# Fitting a minibinder to LAMTOR4

How does a small protein hold on to a surface that is part strand, part helix and part loop? An exposed strand edge offers backbone hydrogen bonds, while the side chains around it mix greasy patches with charges, and a partner has to accommodate them all.

Our target is late endosomal/lysosomal adaptor and MAPK and MTOR activator 4 (LAMTOR4) from Strongyloididae, and our binder has 91 residues. Every structure and effect we discuss comes from a computer prediction of the interface, not from measurement.

Target sequence: MVNEVNVLSKISGATGYMIINDGELIRSGGDLEGDVEKAEIIIKLLSTCSGHHLTAINEKWNCLTIEFENVLYGITVSSSMKHTVVIRKSIDT

Starting binder: MRVFKVRIRAYNPNGNIVYELTIQIVAEGDDPDDVYIYEEYAFSESFSDEFLIDLFRLLGDLYSNDDSEESRELARLFYKLEELFRRRLAQ

Co-folded model of the target and the binder:
């Protein structure tokens, strides 16, 4: 498990992070600290993208990015789908 | 005229993009009901209306939990898109 300082310092522009295990927010920091509601929303996003055939030809994916103007969410899942790491990144305007 | 652009990308374990969805939302004038959308897909066919409805609802929820006016405006646009697609699906 990566501590909060190492996660945020390794990614340019990172403003927050989450580690989610089996749908439970177990670690968070920055502007995502303690945000259980957002963690739940992100897990539902992953489930929706997997269940509705985001990949039309069964190609596997393990990372989603959701980018809007000055905010990016990067969401990475383990091969078991049990561990999820989220990075929120601020992009300069 | 305002244009909002949201891009969703999926990556395989090798780091290559395997799917990309770009949503452009065009708000013309000051009337919040004069909103037009343009969808662009890359590396895939279009997605079902059921998927897009679920996606728009969740994106609205995601941005409504941010403490910025830009995020709240985007959330409202996603909820409007959810409504529009539900009406299209119900036809």
């Amino acid at each position: 498990m990566v501590n909060e300082v190492n996660v945020l310092s390794k990614i340019s522009g990172a403003t927050g992070y989450m580690i989610i295990n089996d749908g439970e927010l177990i670690r968070s920091g920055g502007d995502l600290e303690g945000d259980v509601e957002k963690a739940e929303i992100i897990i539902k996003l992953l489930s929706t993208c997997s269940g509705h055939h985001l990949t039309a030809i069964n190609e596997k994916w393990n990372c989603l990015t959701i980018e809007f103007e000055n905010v990016l969410y990067g969401i990475t899942v383990s091969s078991s789908m049990k561990h999820t790491v989220v990075i929120r990144k601020s992009i300069d305007t | 005229m305002r244009v909002f652009k949201v891009r969703i990308r999926a990556y395989n374990p090798n780091g290559n993009i395997v799917y990309e969805l770009t949503i452009q939302i065009v708000a013309e004038g000051d009337d919040p009901d004069d909103v037009y959308i343009y969808e662009e897909y890359a590396f895939s066919e279009s997605f079902s209306d059921e998927f897009l409805i679920d996606l728009f609802r969740l994106l609205g929820d995601l941005y409504s939990n941010d403490d910025s006016e830009e995020s709240r405006e985007l959330a409202r646009l996603f909820y409007k898109l959810e409504e529009l697609f539900r009406r299209r699906l119900a036809q």

Substitutions are always in the binder. We compare each design with the current lead, initially the starting binder.

## 1. Pro13Asn and Val18Tyr

The binder's Pro13, in a loop, rests on target Asn62, and Val18, in strand 2, lies against target Glu59. With both replaced, the modelled interface deteriorates sharply. No reliable pose emerges, so we have no new contacts to inspect. Lost loop rigidity or crowding by tyrosine could be responsible, and we discard both substitutions.

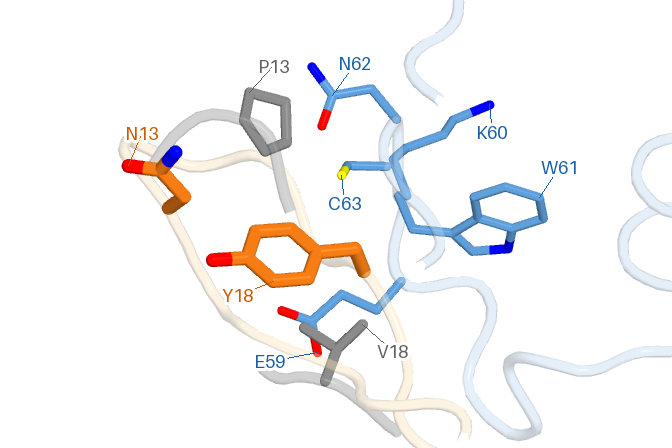
Pro13Asn and Val18Tyr laid onto the earlier pose near target Glu59 to Cys63, with old side chains gray, new ones orange and target residues blue. In every panel, a dashed line is a polar contact in that particular model; some don't hold up in repeat predictions, and the text doesn't count them.

## 2. Tyr11Phe

Tyr11, in strand 1, pairs its backbone with target Asn62 and Cys63 and packs against Cys63 and Thr65. Removing its hydroxyl is predicted to be tolerated. Phenylalanine keeps all these contacts, suggesting that the hydroxyl adds little. With nothing gained, the current lead stands.

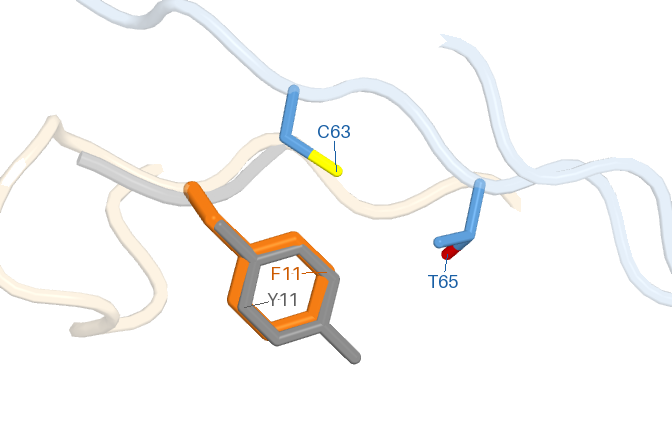
Tyr11Phe beside target Cys63 and Thr65.

## 3. Leu55Ser

Leu55, in helix 1, only grazes target Leu45. With serine here, the modelled interaction gets weaker. Serine brushes Leu45 and Thr48, while binder Leu74 loses target Phe68. Perhaps leucine supports the helix packing in a way a small polar residue cannot. We keep leucine.

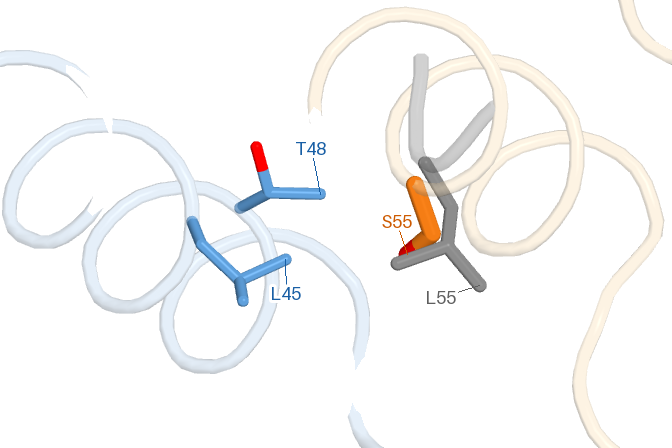
Leu55Ser near target Leu45 and Thr48.

## 4. Ala10Leu

Ala10, in strand 1, touches only target Trp61. Leucine is predicted to be advantageous. It reaches Cys49, Leu54 and Leu64 as well as Trp61, so it probably fills a hydrophobic pocket that alanine leaves partly empty. Elsewhere, binder Leu59 and Leu62 replace Leu74 against target Phe68, and binder Leu58 leaves target Thr48. This design becomes the current lead.

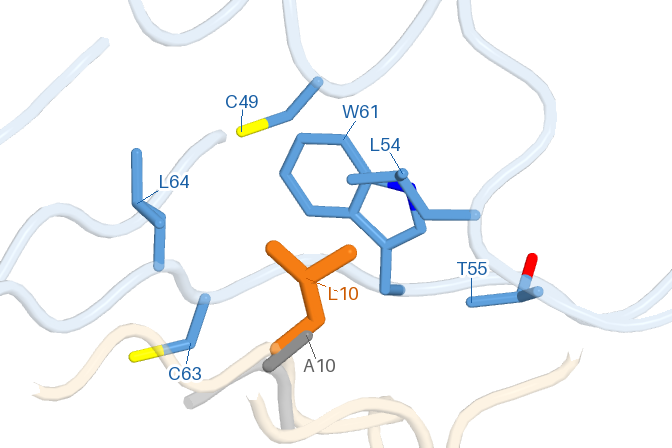
Ala10Leu among target Cys49, Leu54, Trp61 and Leu64.

## 5. Glu70Ser

Glu70, in helix 2, has no lasting contact with the target. Serine leaves the modelled interface about as good as before. It has no steady partner either, and although the binder's leucines trade places around target Phe68, that seems to matter little. We keep glutamate.

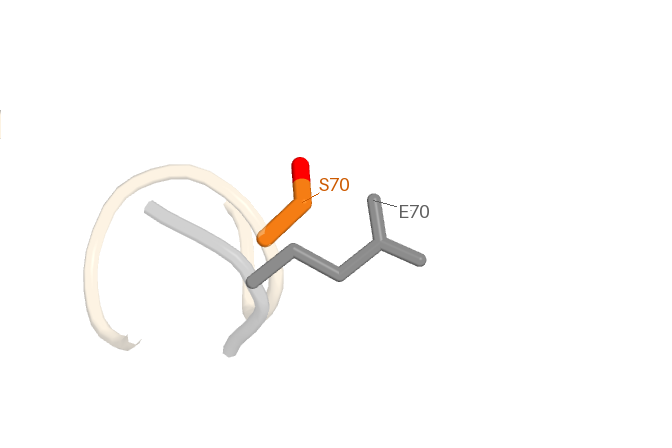
Glu70Ser, with no target residue close enough to draw.

## 6. Phe43Tyr and Ser44Gly

Phe43, in strand 3, makes no steady target contact, and Ser44, in the following loop, skims target Leu54. Together, the substitutions improve the modelled interface.

Neither new residue adds a contact itself. However, binder Glu45 gains a backbone hydrogen bond with target Leu54, and binder Phe4 meets target Phe68 and Glu69, while Leu59 and Leu62 leave Phe68. Glycine may let the loop settle against the target, but we cannot separate its effect from tyrosine's. Both join Leu10 in the current lead.

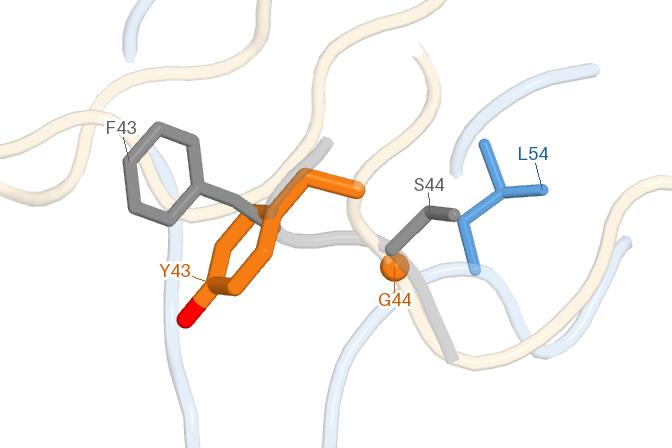
Phe43Tyr and Ser44Gly near target Leu54.

## 7. Tyr11Phe and Ser71Glu

Tyr11 lies along target Asn62, Cys63 and Thr65, whereas Ser71, in helix 2, has no regular partner. This pair is predicted to be damaging, and we drop it.

Phe11 preserves the strand contacts. Glu71 forms a salt bridge with target Arg88, but binder Asp66 loses its own bridge to that arginine, and binder Leu74 leaves target Glu69. The new charge may simply displace a better placed one.

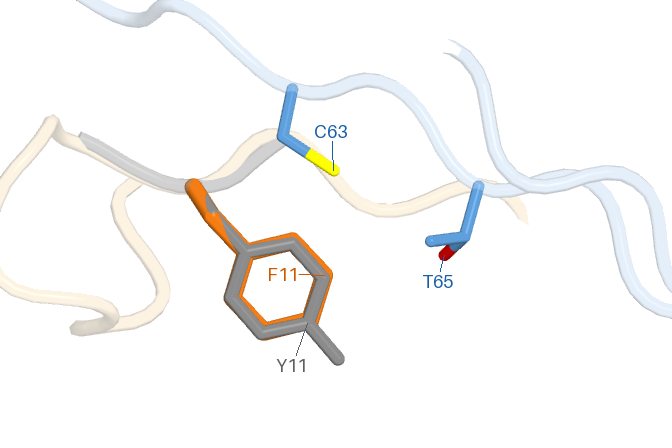
Tyr11Phe against target Cys63 and Thr65.

## 8. Tyr11Phe

Now Tyr11, paired with target Asn62 and Cys63 and packed on Thr65, is replaced alone. The modelled interaction holds steady, as do the contacts. That points to Ser71Glu as the liability in design 7. The current lead retains tyrosine.

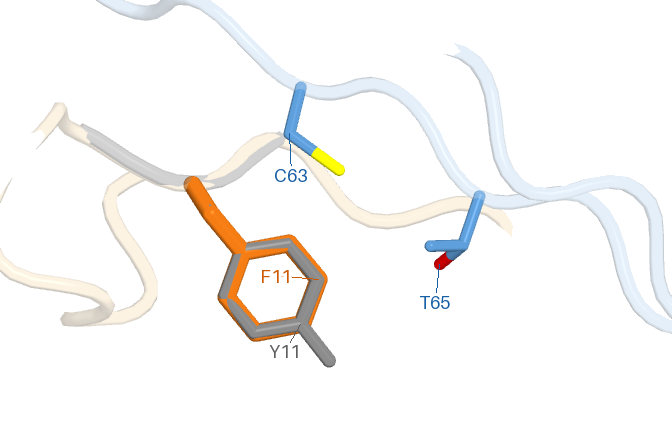
Tyr11Phe with target Cys63 and Thr65.

## 9. Glu70Ser

In the current lead, Glu70 still has no steady target partner. Its replacement is predicted to be tolerated. Serine makes no contact either, consistent with a position outside the interface, and we do not carry it forward.

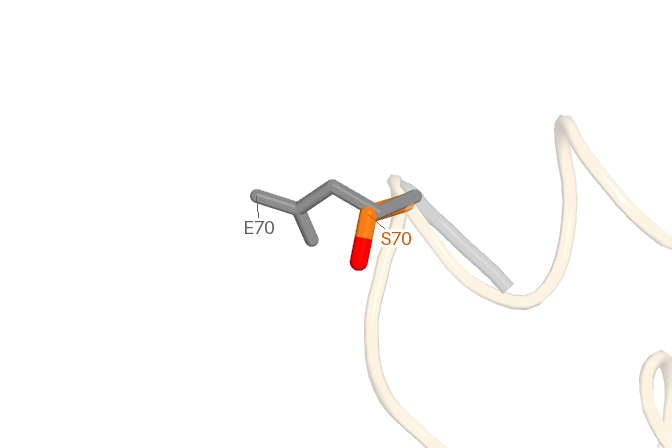
Glu70Ser, too far from the target for any of its residues to appear.

## 10. Arg7Lys and Leu62Phe

Arg7, in strand 1, holds target Glu67 through a backbone hydrogen bond and a salt bridge. Leu62, in helix 1, sits against target Lys38, Ile41 and Tyr73. The modelled interface deteriorates with this pair.

Lys7 keeps only the backbone bond. Phe62 adds target Ile42 and Phe68 and a hydrogen bond involving Lys38, but binder Phe4 loses its packing and binder Glu45 its bond to target Leu54. The lost salt bridge, or a shift forced by the larger ring, could explain the cost. Neither substitution is kept.

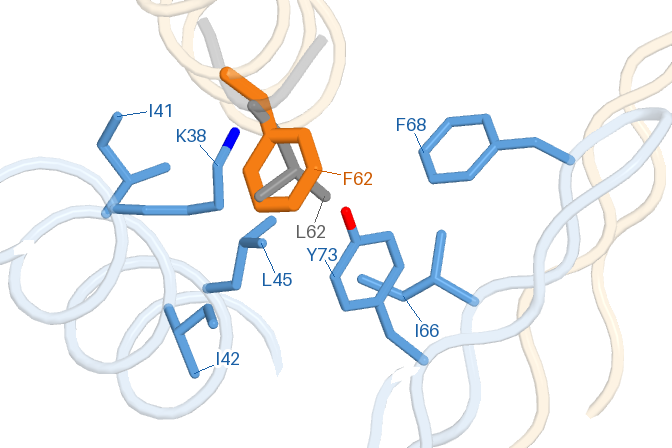
Leu62Phe among target Lys38, Ile41, Ile42, Phe68 and Tyr73.

## 11. Pro13Glu and Tyr63Phe

Pro13 rests on target Asn62, and Tyr63, in helix 1, on target Phe68. Changing both makes little predicted difference. Glu13 only brushes Asn62, while Phe63 keeps Phe68 and adds Val71. Proline therefore seems not to be essential, though the current lead stays unchanged.

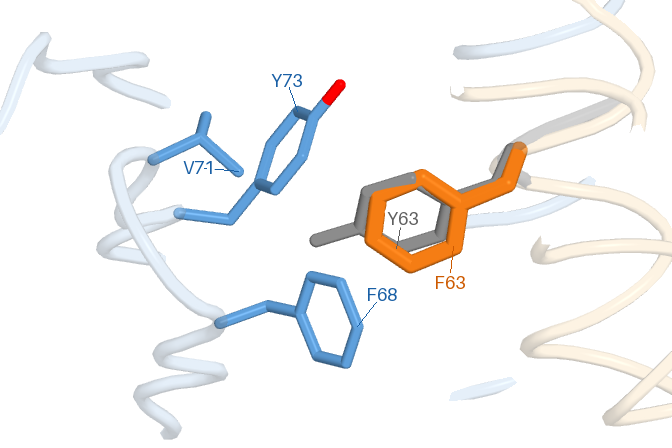
Tyr63Phe near target Phe68, Val71 and Tyr73.

## 12. Asp54Asn and Leu74Phe

The binder's Asp54, in helix 1, hydrogen-bonds to target His52, and Leu74, in helix 2, packs against target Phe68 and Glu69. The pair is predicted to be tolerated.

Asn54 merely grazes Thr48 and His52, and Phe74 loses steady contact. New interactions may compensate: binder Glu50 meets His52, Leu62 meets Phe68, and Lys5 bonds to Glu69. We keep the original residues.

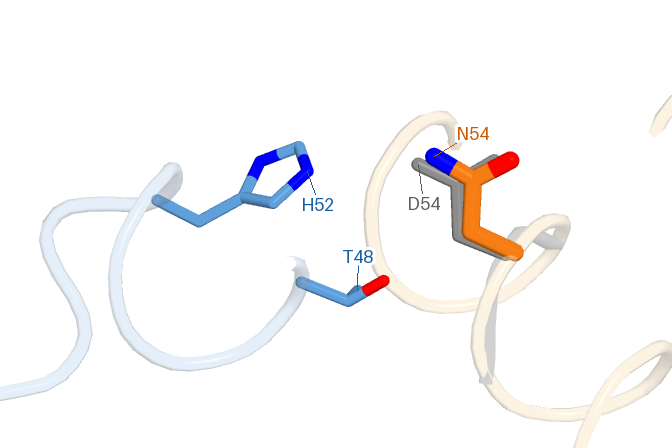
Asp54Asn beside target Thr48 and His52.

## 13. Arg7His and Gly44Met

Arg7 bridges to target Glu67, and Gly44 lightly touches target Leu54. With histidine and methionine, the modelled interaction gets weaker.

His7 keeps the backbone bond and packs on Glu67, whose salt bridge passes to binder Arg9. Met44 reaches target Ala56, but binder Glu45 loses its bond to Leu54 and its packing on Thr55. As in design 10, both Arg7's bridge and the loop's bond disappear, so either loss may matter. We drop the pair.

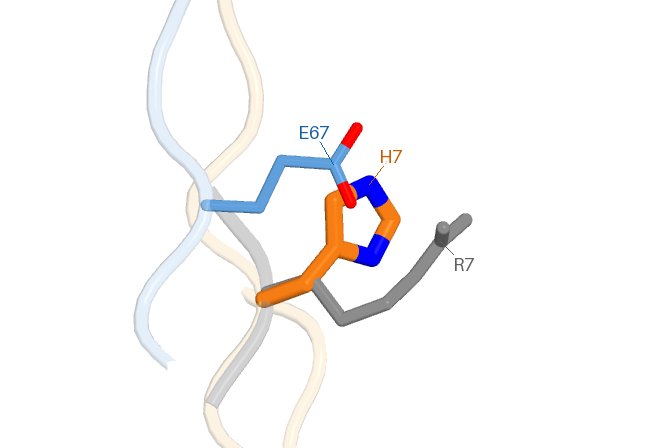
Arg7His beside target Glu67.

## 14. Tyr11Met and Glu50Ile

Tyr11 covers target Cys63 and Thr65, while Glu50, in helix 1, just reaches target His52. These substitutions are predicted to be damaging and are set aside. Met11 keeps the strand contacts and Ile50 packs against His52, so the contacts do not explain the decline.

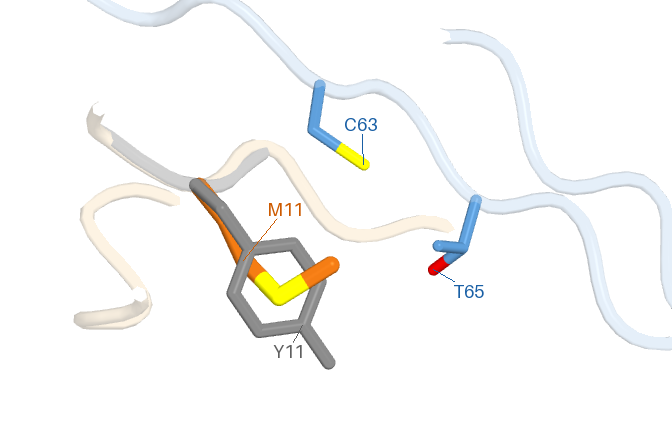
Tyr11Met against target Cys63 and Thr65.

## 15. Pro13Glu and Glu45Ser

Pro13 touches target Asn62. The binder's loop residue Glu45 bonds to the backbone of target Leu54 and lies across Leu54, Thr55 and Ala56. Here the modelled interface deteriorates.

Glu13 again only skims Asn62. Ser45 keeps its Leu54 contacts and bonds to the Thr55 backbone, but no longer packs on Thr55 or Ala56. Since Pro13Glu is tolerated in design 11, the shorter side chain at 45 is the likelier cause, though it is not tested alone. Neither is retained.

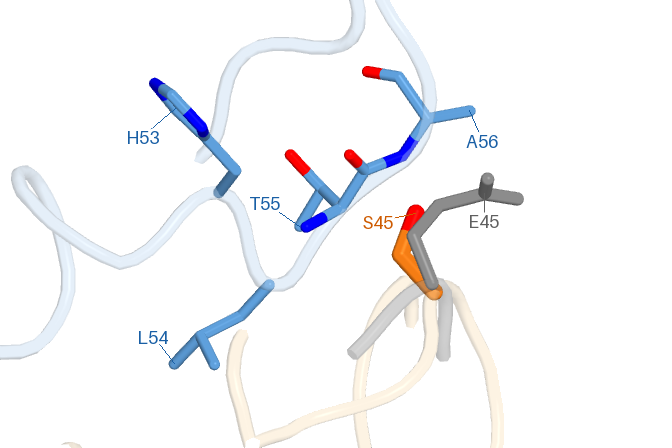
Glu45Ser along target His53, Leu54, Thr55 and Ala56.

## 16. Tyr63Phe

Tyr63 packs against target Phe68. On its own, phenylalanine leaves the modelled interaction essentially unchanged. It keeps that contact, although binder Phe4 leaves Phe68 and binder Leu74 leaves target Glu69. The hydroxyl appears dispensable, but the current lead stands.

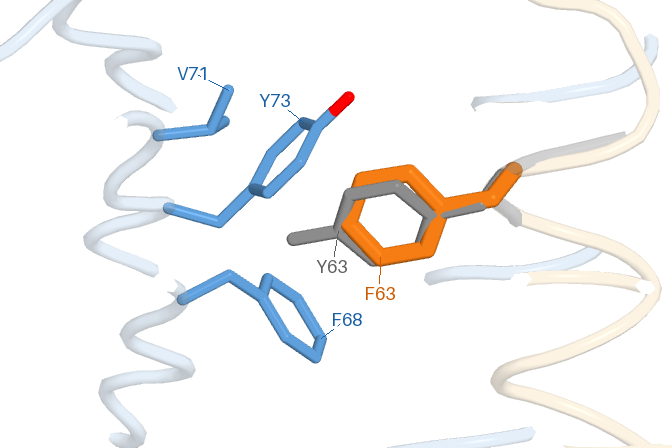
Tyr63Phe beside target Phe68, Val71 and Tyr73.

## 17. Asp61Glu

Asp61, in helix 1, leans on target Ile41. Lengthening it is predicted to be tolerated. Glutamate touches the same residue, so the extra carbon apparently adds little, and we keep aspartate.

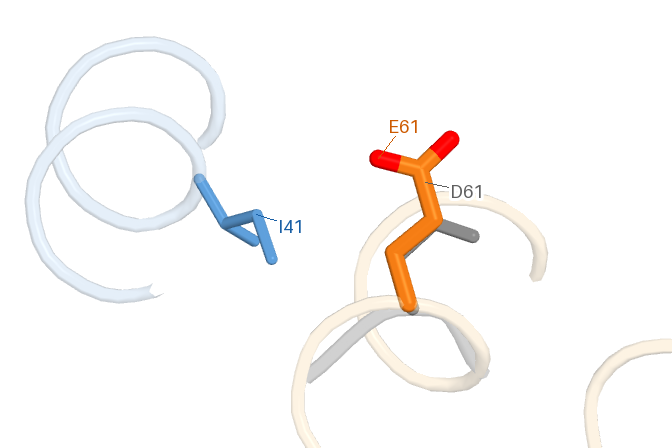
Asp61Glu against target Ile41.

## What the predictions favor

The best binder overall is design 6, carrying Ala10Leu, Phe43Tyr and Ser44Gly. Its modelled interface is confidently placed and far better than the starting one.

Final binder: MRVFKVRIRLYNPNGNIVYELTIQIVAEGDDPDDVYIYEEYAYGESFSDEFLIDLFRLLGDLYSNDDSEESRELARLFYKLEELFRRRLAQ

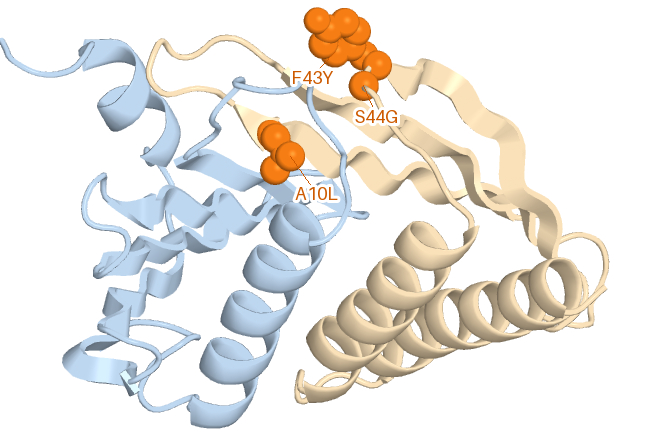
The final complex, with the target pale blue, the binder pale orange and side chains that differ from the start as orange spheres.

The predictions favor a binder strand that pairs, through positions 7, 9 and 11, with the target's edge from Asn62 to Glu67. Position 10 prefers leucine to alanine in the pocket of target Cys49, Leu54, Trp61 and Leu64. Either tyrosine or phenylalanine serves at 11 and 63.

Around that strand, the favored model places binder Phe4, Val6, Tyr63, Leu74 and Phe78 against target Phe68, and binder Leu58 and Leu62 along the target helix. Binder Arg7 pairs with target Glu67, and binder Asp66 with target Lys38 and Arg88. Tyr43 and Gly44 together accompany a loop that lays Glu45 along target Leu54 to Ala56.

The predictions argue against serine at binder position 55, a competing acid at 71, and Pro13Asn combined with Val18Tyr. Less certainly, because the evidence comes from paired substitutions, they discourage replacing Arg7, enlarging Gly44 or Leu62, shortening Glu45, and combining Tyr11Met with Glu50Ile.